# Exploring a minibinder's interface with D-alanyl carrier protein

The starting design is an 89-residue minibinder that lays its first and third helices against D-alanyl carrier protein from Arachnia.

Target sequence: MKAKVSSLLVGVCGTEEILAEPDLDLFEAGLMDSMGFVELLYGLETELDVVISPTEVDRDDVSTLNKIVALVSERS

Starting binder: SKEERIARKRFRKLIKKAGKLIKQVKYAVETQASTPKKRAALEKLYSKSISLKSLSKEILKAKAYRYLDALIQAHKDSSQLLKKLKAMP

Structure prediction before any mutation:
Amino acid sequence: MKAKVSSLLVGVCGTEEILAEPDLDLFEAGLMDSMGFVELLYGLETELDVVISPTEVDRDDVSTLNKIVALVSERS
Amino acid sequence: SKEERIARKRFRKLIKKAGKLIKQVKYAVETQASTPKKRAALEKLYSKSISLKSLSKEILKAKAYRYLDALIQAHKDSSQLLKKLKAMP
């Protein structure tokens, strides 16, 4: 689960650097934006069968690798 | 169905392509390391690859309706970024 989420997020952010910084704020760092948000959520659905609607979460809920992993684990 | 699977893959590829192009535009705006010619090429590629009409069409084909409003906002944000690119000297 964590490995699959991490791999997806590396693709969204375009860097593996996020793996070493699991609490880095991805939006403040410029690694994720509103299009990246859509890419993340759709990737979770298509690759992991985890459906998280964009209306259920906000930017702060998905701002770090650790938060995303926790959210996916909660919904699995 | 096979048609649904193809449409979902196509939309997945479109969103990934959109994300990559937006990152290239951000880099050009932030670093000012690009030339006017390179910036014009980015504008053209972005406009051809990502329009609200084409994105909406692909959502319908992929039955990915829950992402529509978020995608509209993402398109709005990226369009504002493109305006910044065009305004660069």

Binder helix 1 runs across target M35, V38, E39 and Y42, while helix 3 reaches target S34, L41, E45 and P54. All structures and binding effects here are computed, not measured. Each variant is built from and compared with the template, the best design so far.

## 1. R66W and A74L

In binder helix 3, R66 forms a salt bridge with target E45 and rests against V51 and S53, while A74 meets target S34 and M35. True or false: R66W with A74L would boost affinity?

False; predicted affinity falls sharply, and no reliable pose emerges. Losing the charge pair or crowding the alanine's site could each be responsible.

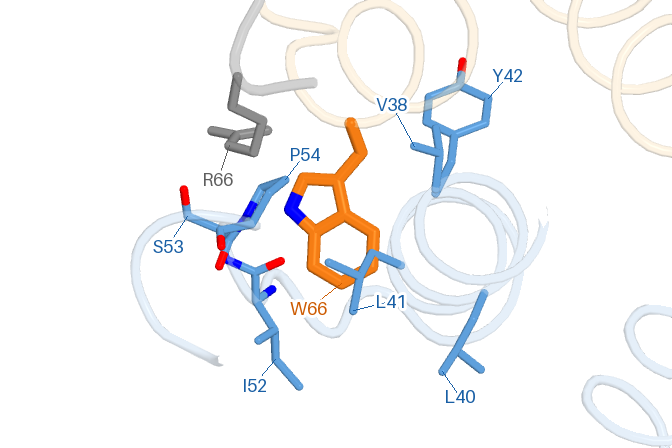
R66W overlaid on the template's pose near target Y42, S53 and P54, with the old side chain gray, the new one orange and target residues blue. The close-ups each come from a single predicted structure, whose polar contacts are dashed; the text goes by what most predictions agree on, which may be fewer bonds.

## 2. R8Y and K23E

In binder helix 1, R8 pairs with target E45 and makes a backbone hydrogen bond to Y42. Binder K23 bonds to the backbone of target V12 and touches C13. Is the R8Y, K23E variant worth synthesizing for tighter binding?

No, it is predicted to bind far worse, and its placement is uncertain. Both replacements remove positive charge, which may matter against this acidic target.

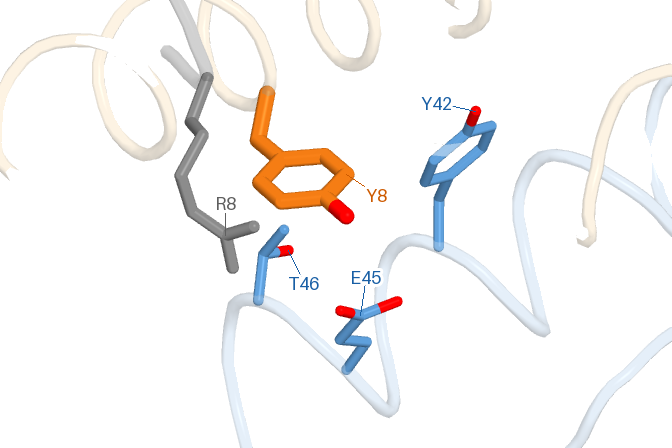
R8Y beside target Y42, E45 and T46.

## 3. R8F and F11L

Binder F11 lies against target Y42, a helical turn from the R8 salt bridge. Should R8F with F11L be avoided?

Not necessarily; the pair is predicted to be neutral. F8 contacts target Y42, E45 and T46, and L11 still meets Y42. The added packing may offset the lost salt bridge.

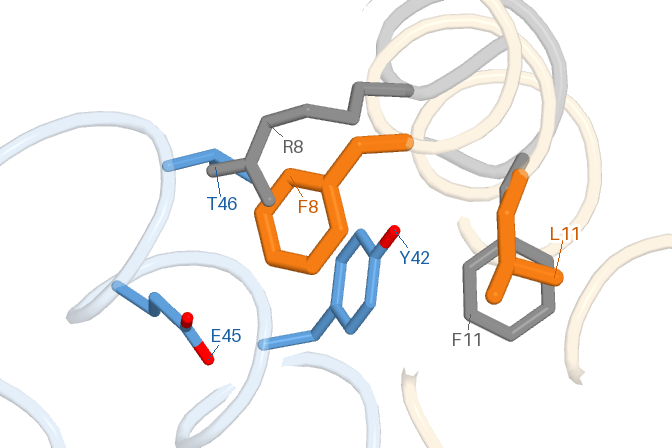
R8F and F11L with target Y42, E45 and T46.

## 4. F11I and Q73Y

Say we engineer in F11I, against target Y42, and Q73Y, where helix 3 grazes target S34. Gain, loss or no real change?

No real change in predicted binding. I11 keeps a nonpolar contact with target Y42, and Y73 settles against S34 without evident benefit. The starting design remains the template.

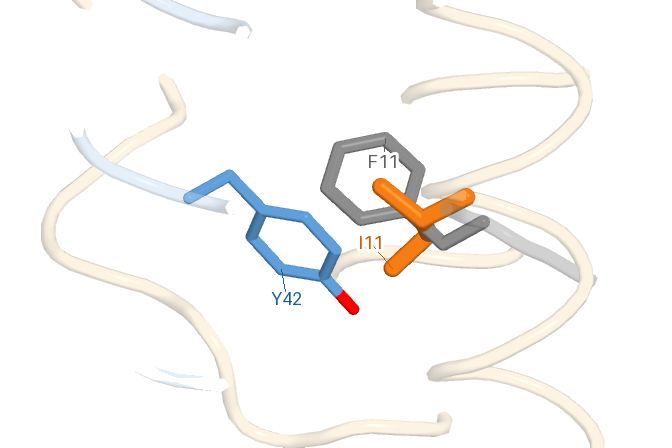
F11I next to target Y42.

## 5. F11V and D77F

Binder F11 touches target Y42, and D77 in helix 3 hydrogen-bonds to target S34. Is F11V with D77F harmful or helpful to the complex?

Helpful, by prediction, and this variant becomes the template. V11 has no stable contact, and F77 only brushes target D33 and S34, but the pose shifts. Helix 1 loses contacts with target Y42 and E45, while helix 2 brings K48, L52 and L55 onto target D33, M35 and V38, respectively. Removing an acid near target D33 may favor this arrangement, though neither replacement can be credited alone.

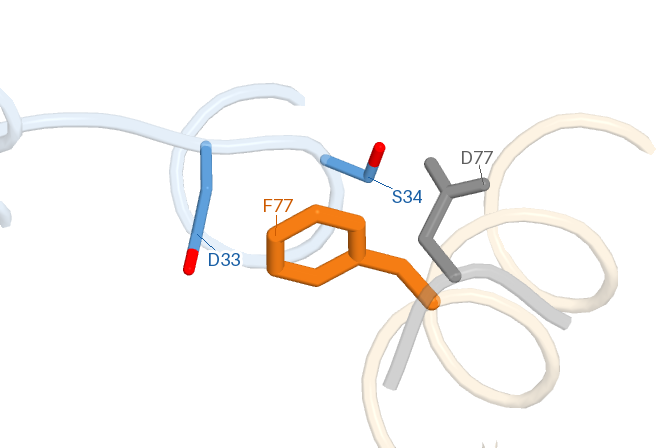
D77F with target D33 and S34.

## 6. R12E and K44R

Binder R12 now has no lasting target contact, and K44 in helix 2 skims target G30. True or false: R12E with K44R would raise affinity?

False; computed affinity stays level. E12 remains unengaged and R44 still skims target G30, so both probably lie too far out to matter much.

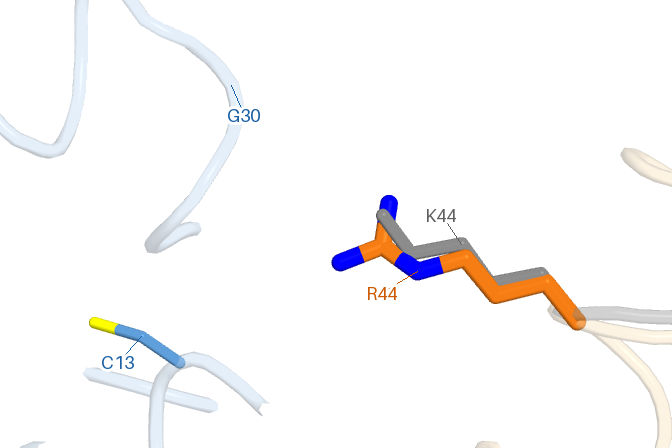
K44R near target C13 and G30.

## 7. R66Y and A74L

Binder R66 still pairs with target E45 and touches V51, and A74 still meets target S34 and M35. Is the R66Y, A74L variant worth making?

No, much weaker binding is expected, with no dependable pose. Tyrosine cannot replace arginine's charge, though leucine's bulk could also be the cause.

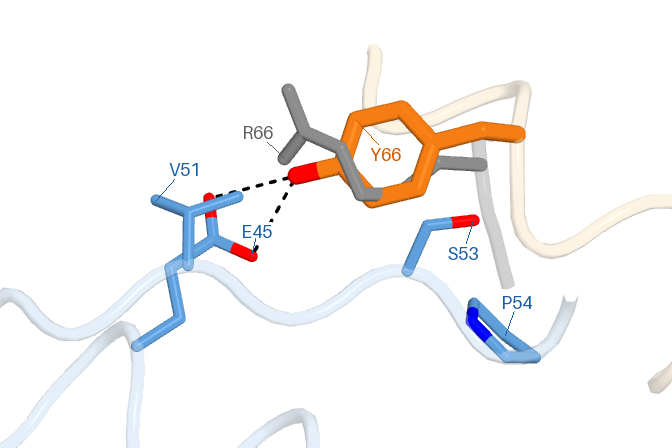
R66Y among target E45, V51, S53 and P54.

## 8. A62V and L71K

Binder A62 in helix 2 lightly touches target Y42, and L71 in helix 3 just reaches target V38. Should A62V with L71K be avoided?

Yes, predicted binding drops steeply and the pose is unresolved. Burying a lysine beside nonpolar target V38 could be costly, and the branched valine may also fit poorly.

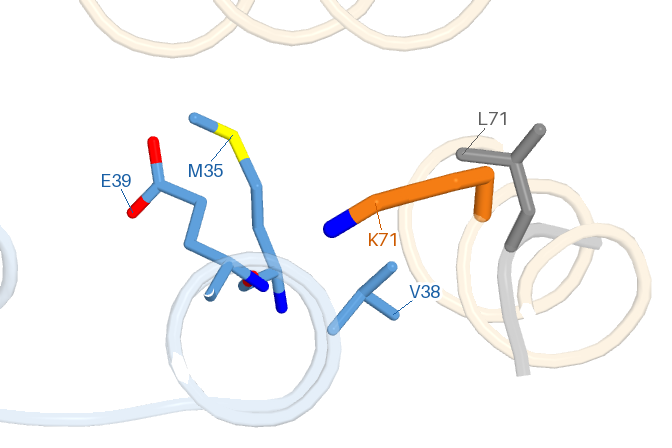
L71K overlaid on the template's pose near target M35, V38 and E39.

## 9. L55Y and A74F

Say we introduce L55Y, where helix 2 rests on target V38 and Y42, and A74F, against target S34 and M35. Does binding gain, lose or hold?

A large predicted loss. Y55 contacts target M35, E39 and Y42, and F74 keeps the alanine's partners. However, binder A64 leaves target Y42 and binder A70 leaves target P54, suggesting that the added bulk pries apart neighboring contacts.

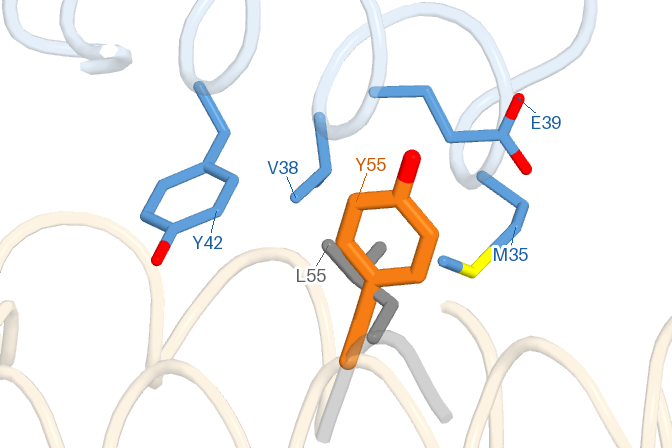
L55Y with target M35, V38, E39 and Y42.

## 10. S49L and R66E

Binder S49 in helix 2 makes no consistent contact, whereas R66 pairs with target E45. Is S49L with R66E harmful or helpful?

Very harmful, as modelled. L49 remains unengaged, E66 puts a negative charge near target E45, and binder A64 and A70 lose their contacts. Repulsion in place of a salt bridge is the likeliest explanation.

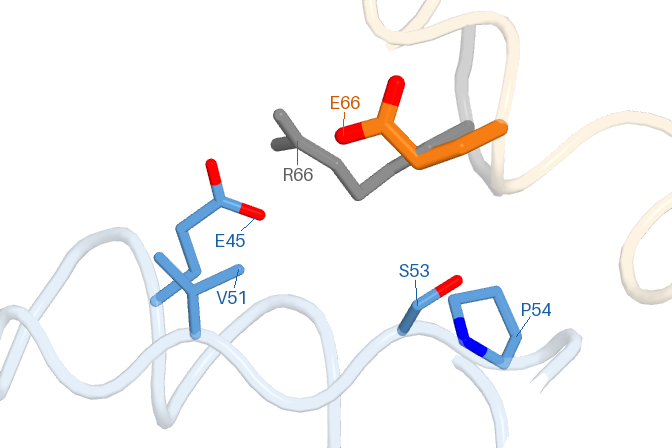
R66E near target E45, V51, S53 and P54.

## 11. Y67M and Q73S

Binder Y67 in helix 3 nestles among target L41, Y42 and P54, hydrogen-bonding to the L41 backbone and to E45. Binder Q73 grazes target S34. True or false: Y67M with Q73S would boost affinity?

False; predicted affinity plunges. S73 still grazes target S34, and M67 keeps the packing partners but makes neither hydrogen bond. This suggests that tyrosine's hydroxyl supplies something nonpolar contact alone cannot.

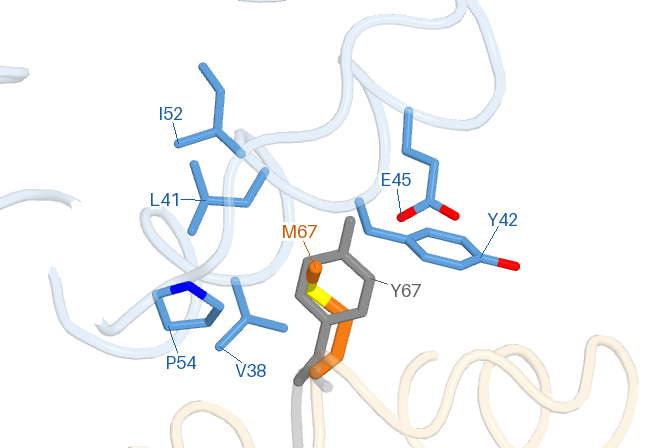
Y67M among target L41, Y42, E45 and P54.

## 12. R66L and Y67N

Binder R66 and Y67 both engage target E45. Is the R66L, Y67N variant worth synthesizing?

No, it is expected to bind far worse, and no clear pose forms. Leucine lacks the charge, and asparagine, though polar, is probably too short to reach tyrosine's partners.

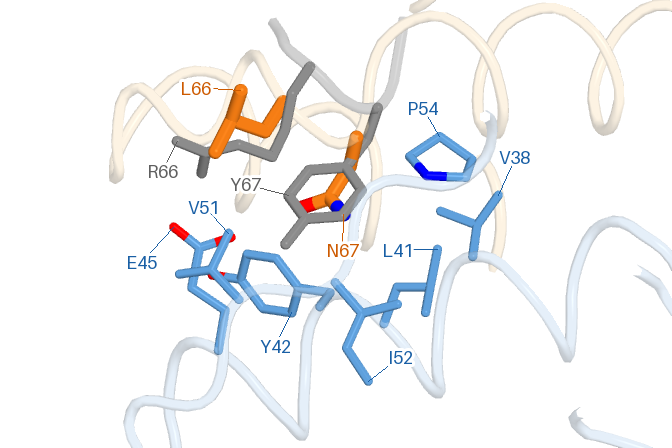
Y67N and R66L with target L41, Y42, E45, V51 and P54.

## 13. A62G and A74L

Binder A62 brushes target Y42, and A74 sits against target S34 and M35. Should A62G with A74L be avoided?

Yes, modelled binding drops. G62 loses its contact, while L74 keeps its partners and adds target V38. More contact need not mean a better fit: leucine may crowd the site, or glycine may loosen helix 2.

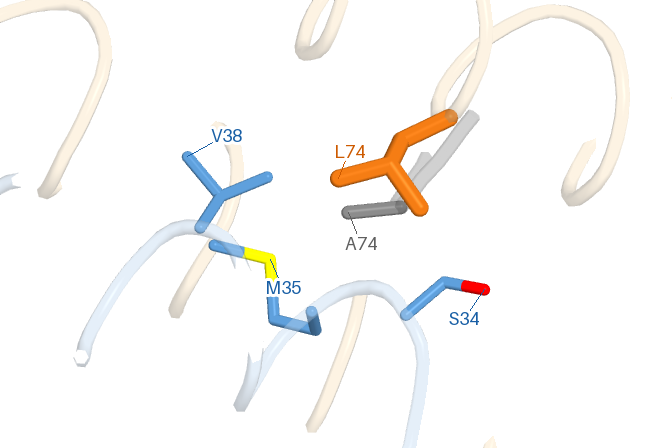
A74L beside target S34, M35 and V38.

## 14. L55Y and L71F

Binder L55 lies on target V38 and Y42, with L71 at the edge of that valine. Say we build in L55Y and L71F: gain, loss or no change?

A heavy predicted loss, without a trustworthy pose. Two aromatic rings may be more than the space around target V38 accepts.

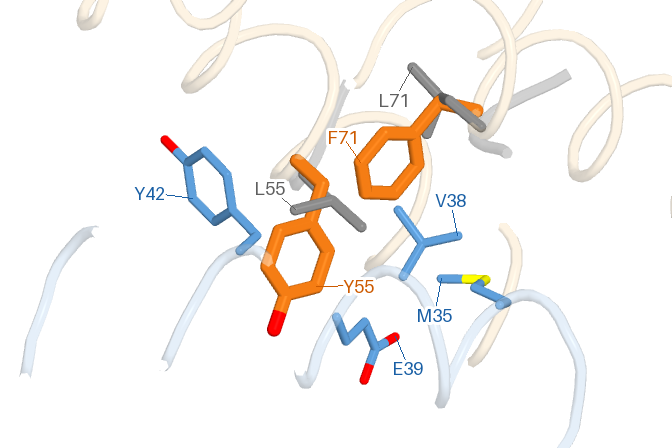
L55Y and L71F with target M35, V38, E39 and Y42.

## 15. E58R and S78Y

Binder E58 in helix 2 leans on target Y42, while S78 in helix 3 has no regular partner. Is E58R with S78Y harmful or helpful?

Helpful to predicted binding, and both replacements join the template. Y78 hydrogen-bonds to target D33 and lies against D33 and M35, while binder K48 gives up its salt bridge. R58 only grazes target Y42. Tyrosine's hydroxyl and ring seem suited to this mixed polar and nonpolar patch, although E58R may also help by complementing the target's negative charge.

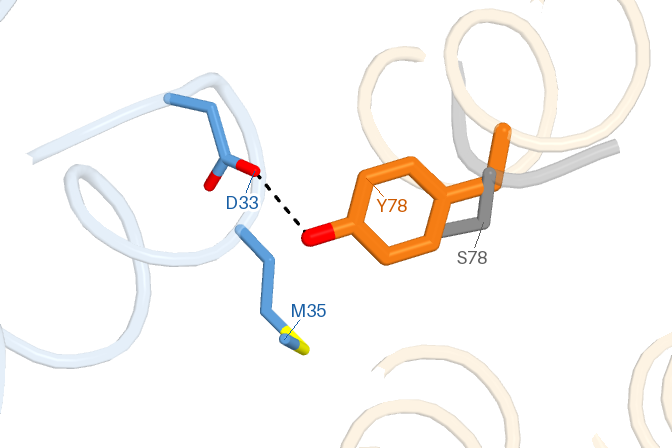
S78Y with target D33 and M35.

## 16. L55R and L71F

Binder L55 now spans target M35, V38 and E39, and L71 just reaches target V38. True or false: L55R with L71F would strengthen binding?

False; computed affinity falls a long way, and the pose is uncertain. Arginine could in principle pair with target E39, but the rest of this patch is nonpolar. F71 may also crowd it.

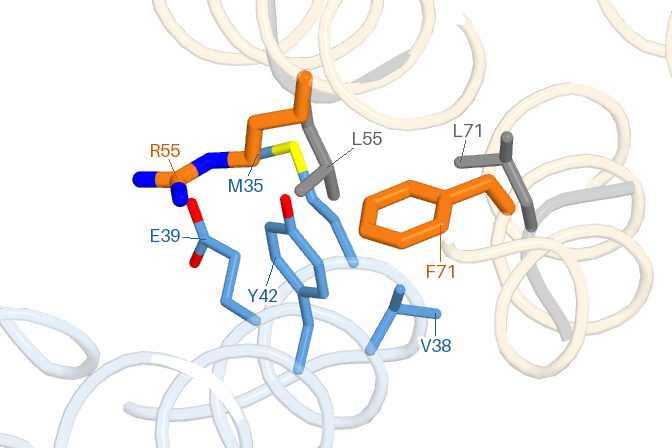
L55R and L71F overlaid on the template's pose near target M35, V38, E39 and Y42.

## 17. L52F and Q80E

Binder L52 in helix 2 touches target M35, and Q80 in helix 3 has no stable contact. Is the L52F, Q80E variant worth making?

No, it is predicted to bind worse. F52 still meets target M35 and E80 stays unengaged. Although the K48 salt bridge returns, binder K48 and A74 lose packing with target M35, as does Y78 with target D33. The ring may displace its neighbors, or the added negative charge may be unfavorable.

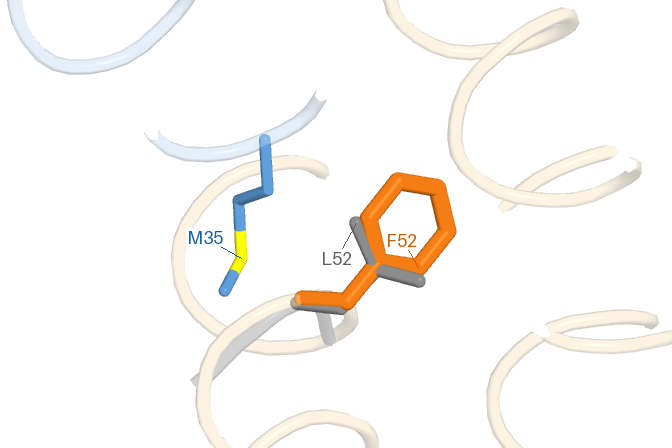
L52F beside target M35.

## 18. R58K and A62I

Binder R58 skims target Y42, and A62 rests against it. Should R58K with A62I be avoided?

Yes, predicted binding weakens. K58 and I62 both contact target Y42, but binder A64 loses it and A74 loses target S34. Isoleucine may need too much room, though with contacts also gained elsewhere the cause is unclear.

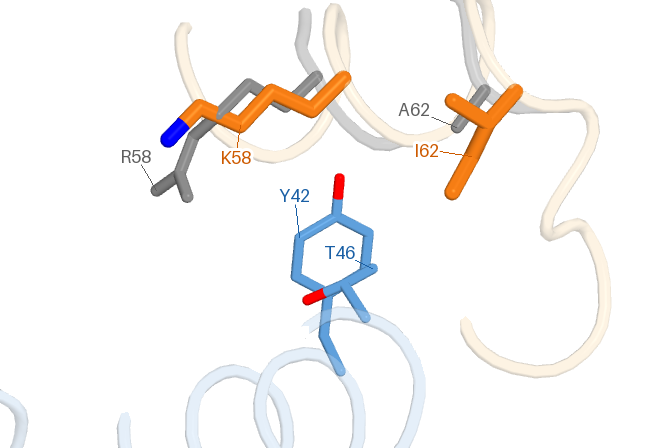
A62I and R58K with target Y42 and T46.

## 19. L55N and A74Y

Say we engineer in L55N, over target M35, V38 and E39, and A74Y, against target S34 and M35. Gain, loss or no real change?

A large loss is predicted, with no settled pose. Asparagine probably covers the nonpolar patch poorly, and tyrosine may not fit where alanine does.

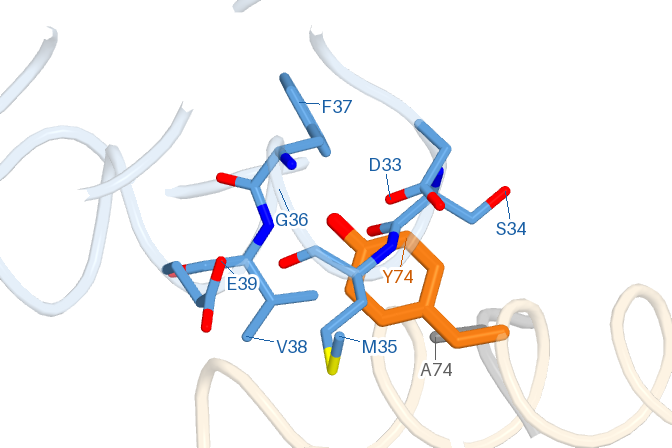
A74Y overlaid on the template's pose near target S34, M35 and V38.

## What does this target want from a binder?

The best design is variant 15, which carries F11V, E58R, D77F and S78Y. It has a confidently modelled interface and is predicted to bind far better than the start.

Final binder: SKEERIARKRVRKLIKKAGKLIKQVKYAVETQASTPKKRAALEKLYSKSISLKSLSKRILKAKAYRYLDALIQAHKFYSQLLKKLKAMP

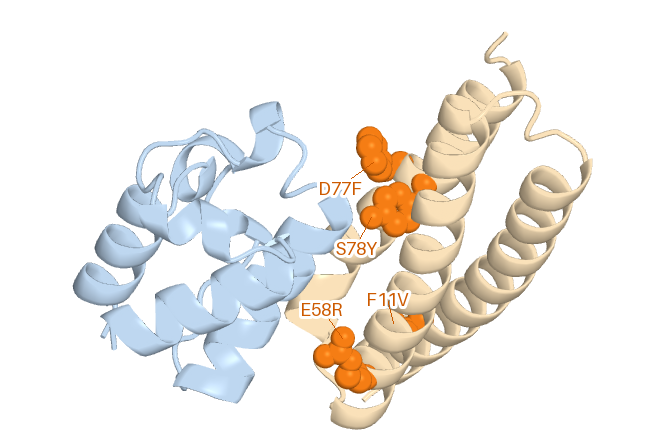
The final complex, with the target pale blue, the binder pale orange and side chains that differ from the start as orange spheres.

The predictions favor an interface carried by binder helices 2 and 3, with a nonpolar center and polar anchors at both ends. At one end, positively charged R66 pairs with target E45, while Y67 combines ring packing with hydrogen bonds to target L41 and E45. At the other, aromatic F77 covers target S34, and Y78 engages target D33 and M35.

In between, binder K48, S51, L52 and L55 gather around target M35, with L55 extending to V38 and E39. Small side chains appear to permit a close approach: binder A62 and A64 at target Y42, A70 at target P54, and A74 at target S34 and M35.

The predictions disfavor removing the charge at binder position 66, replacing Y67, enlarging A62 or A74, and exchanging L55 or L71 for aromatic or polar residues. Because every replacement is tested with a partner, these preferences for individual positions remain inferences.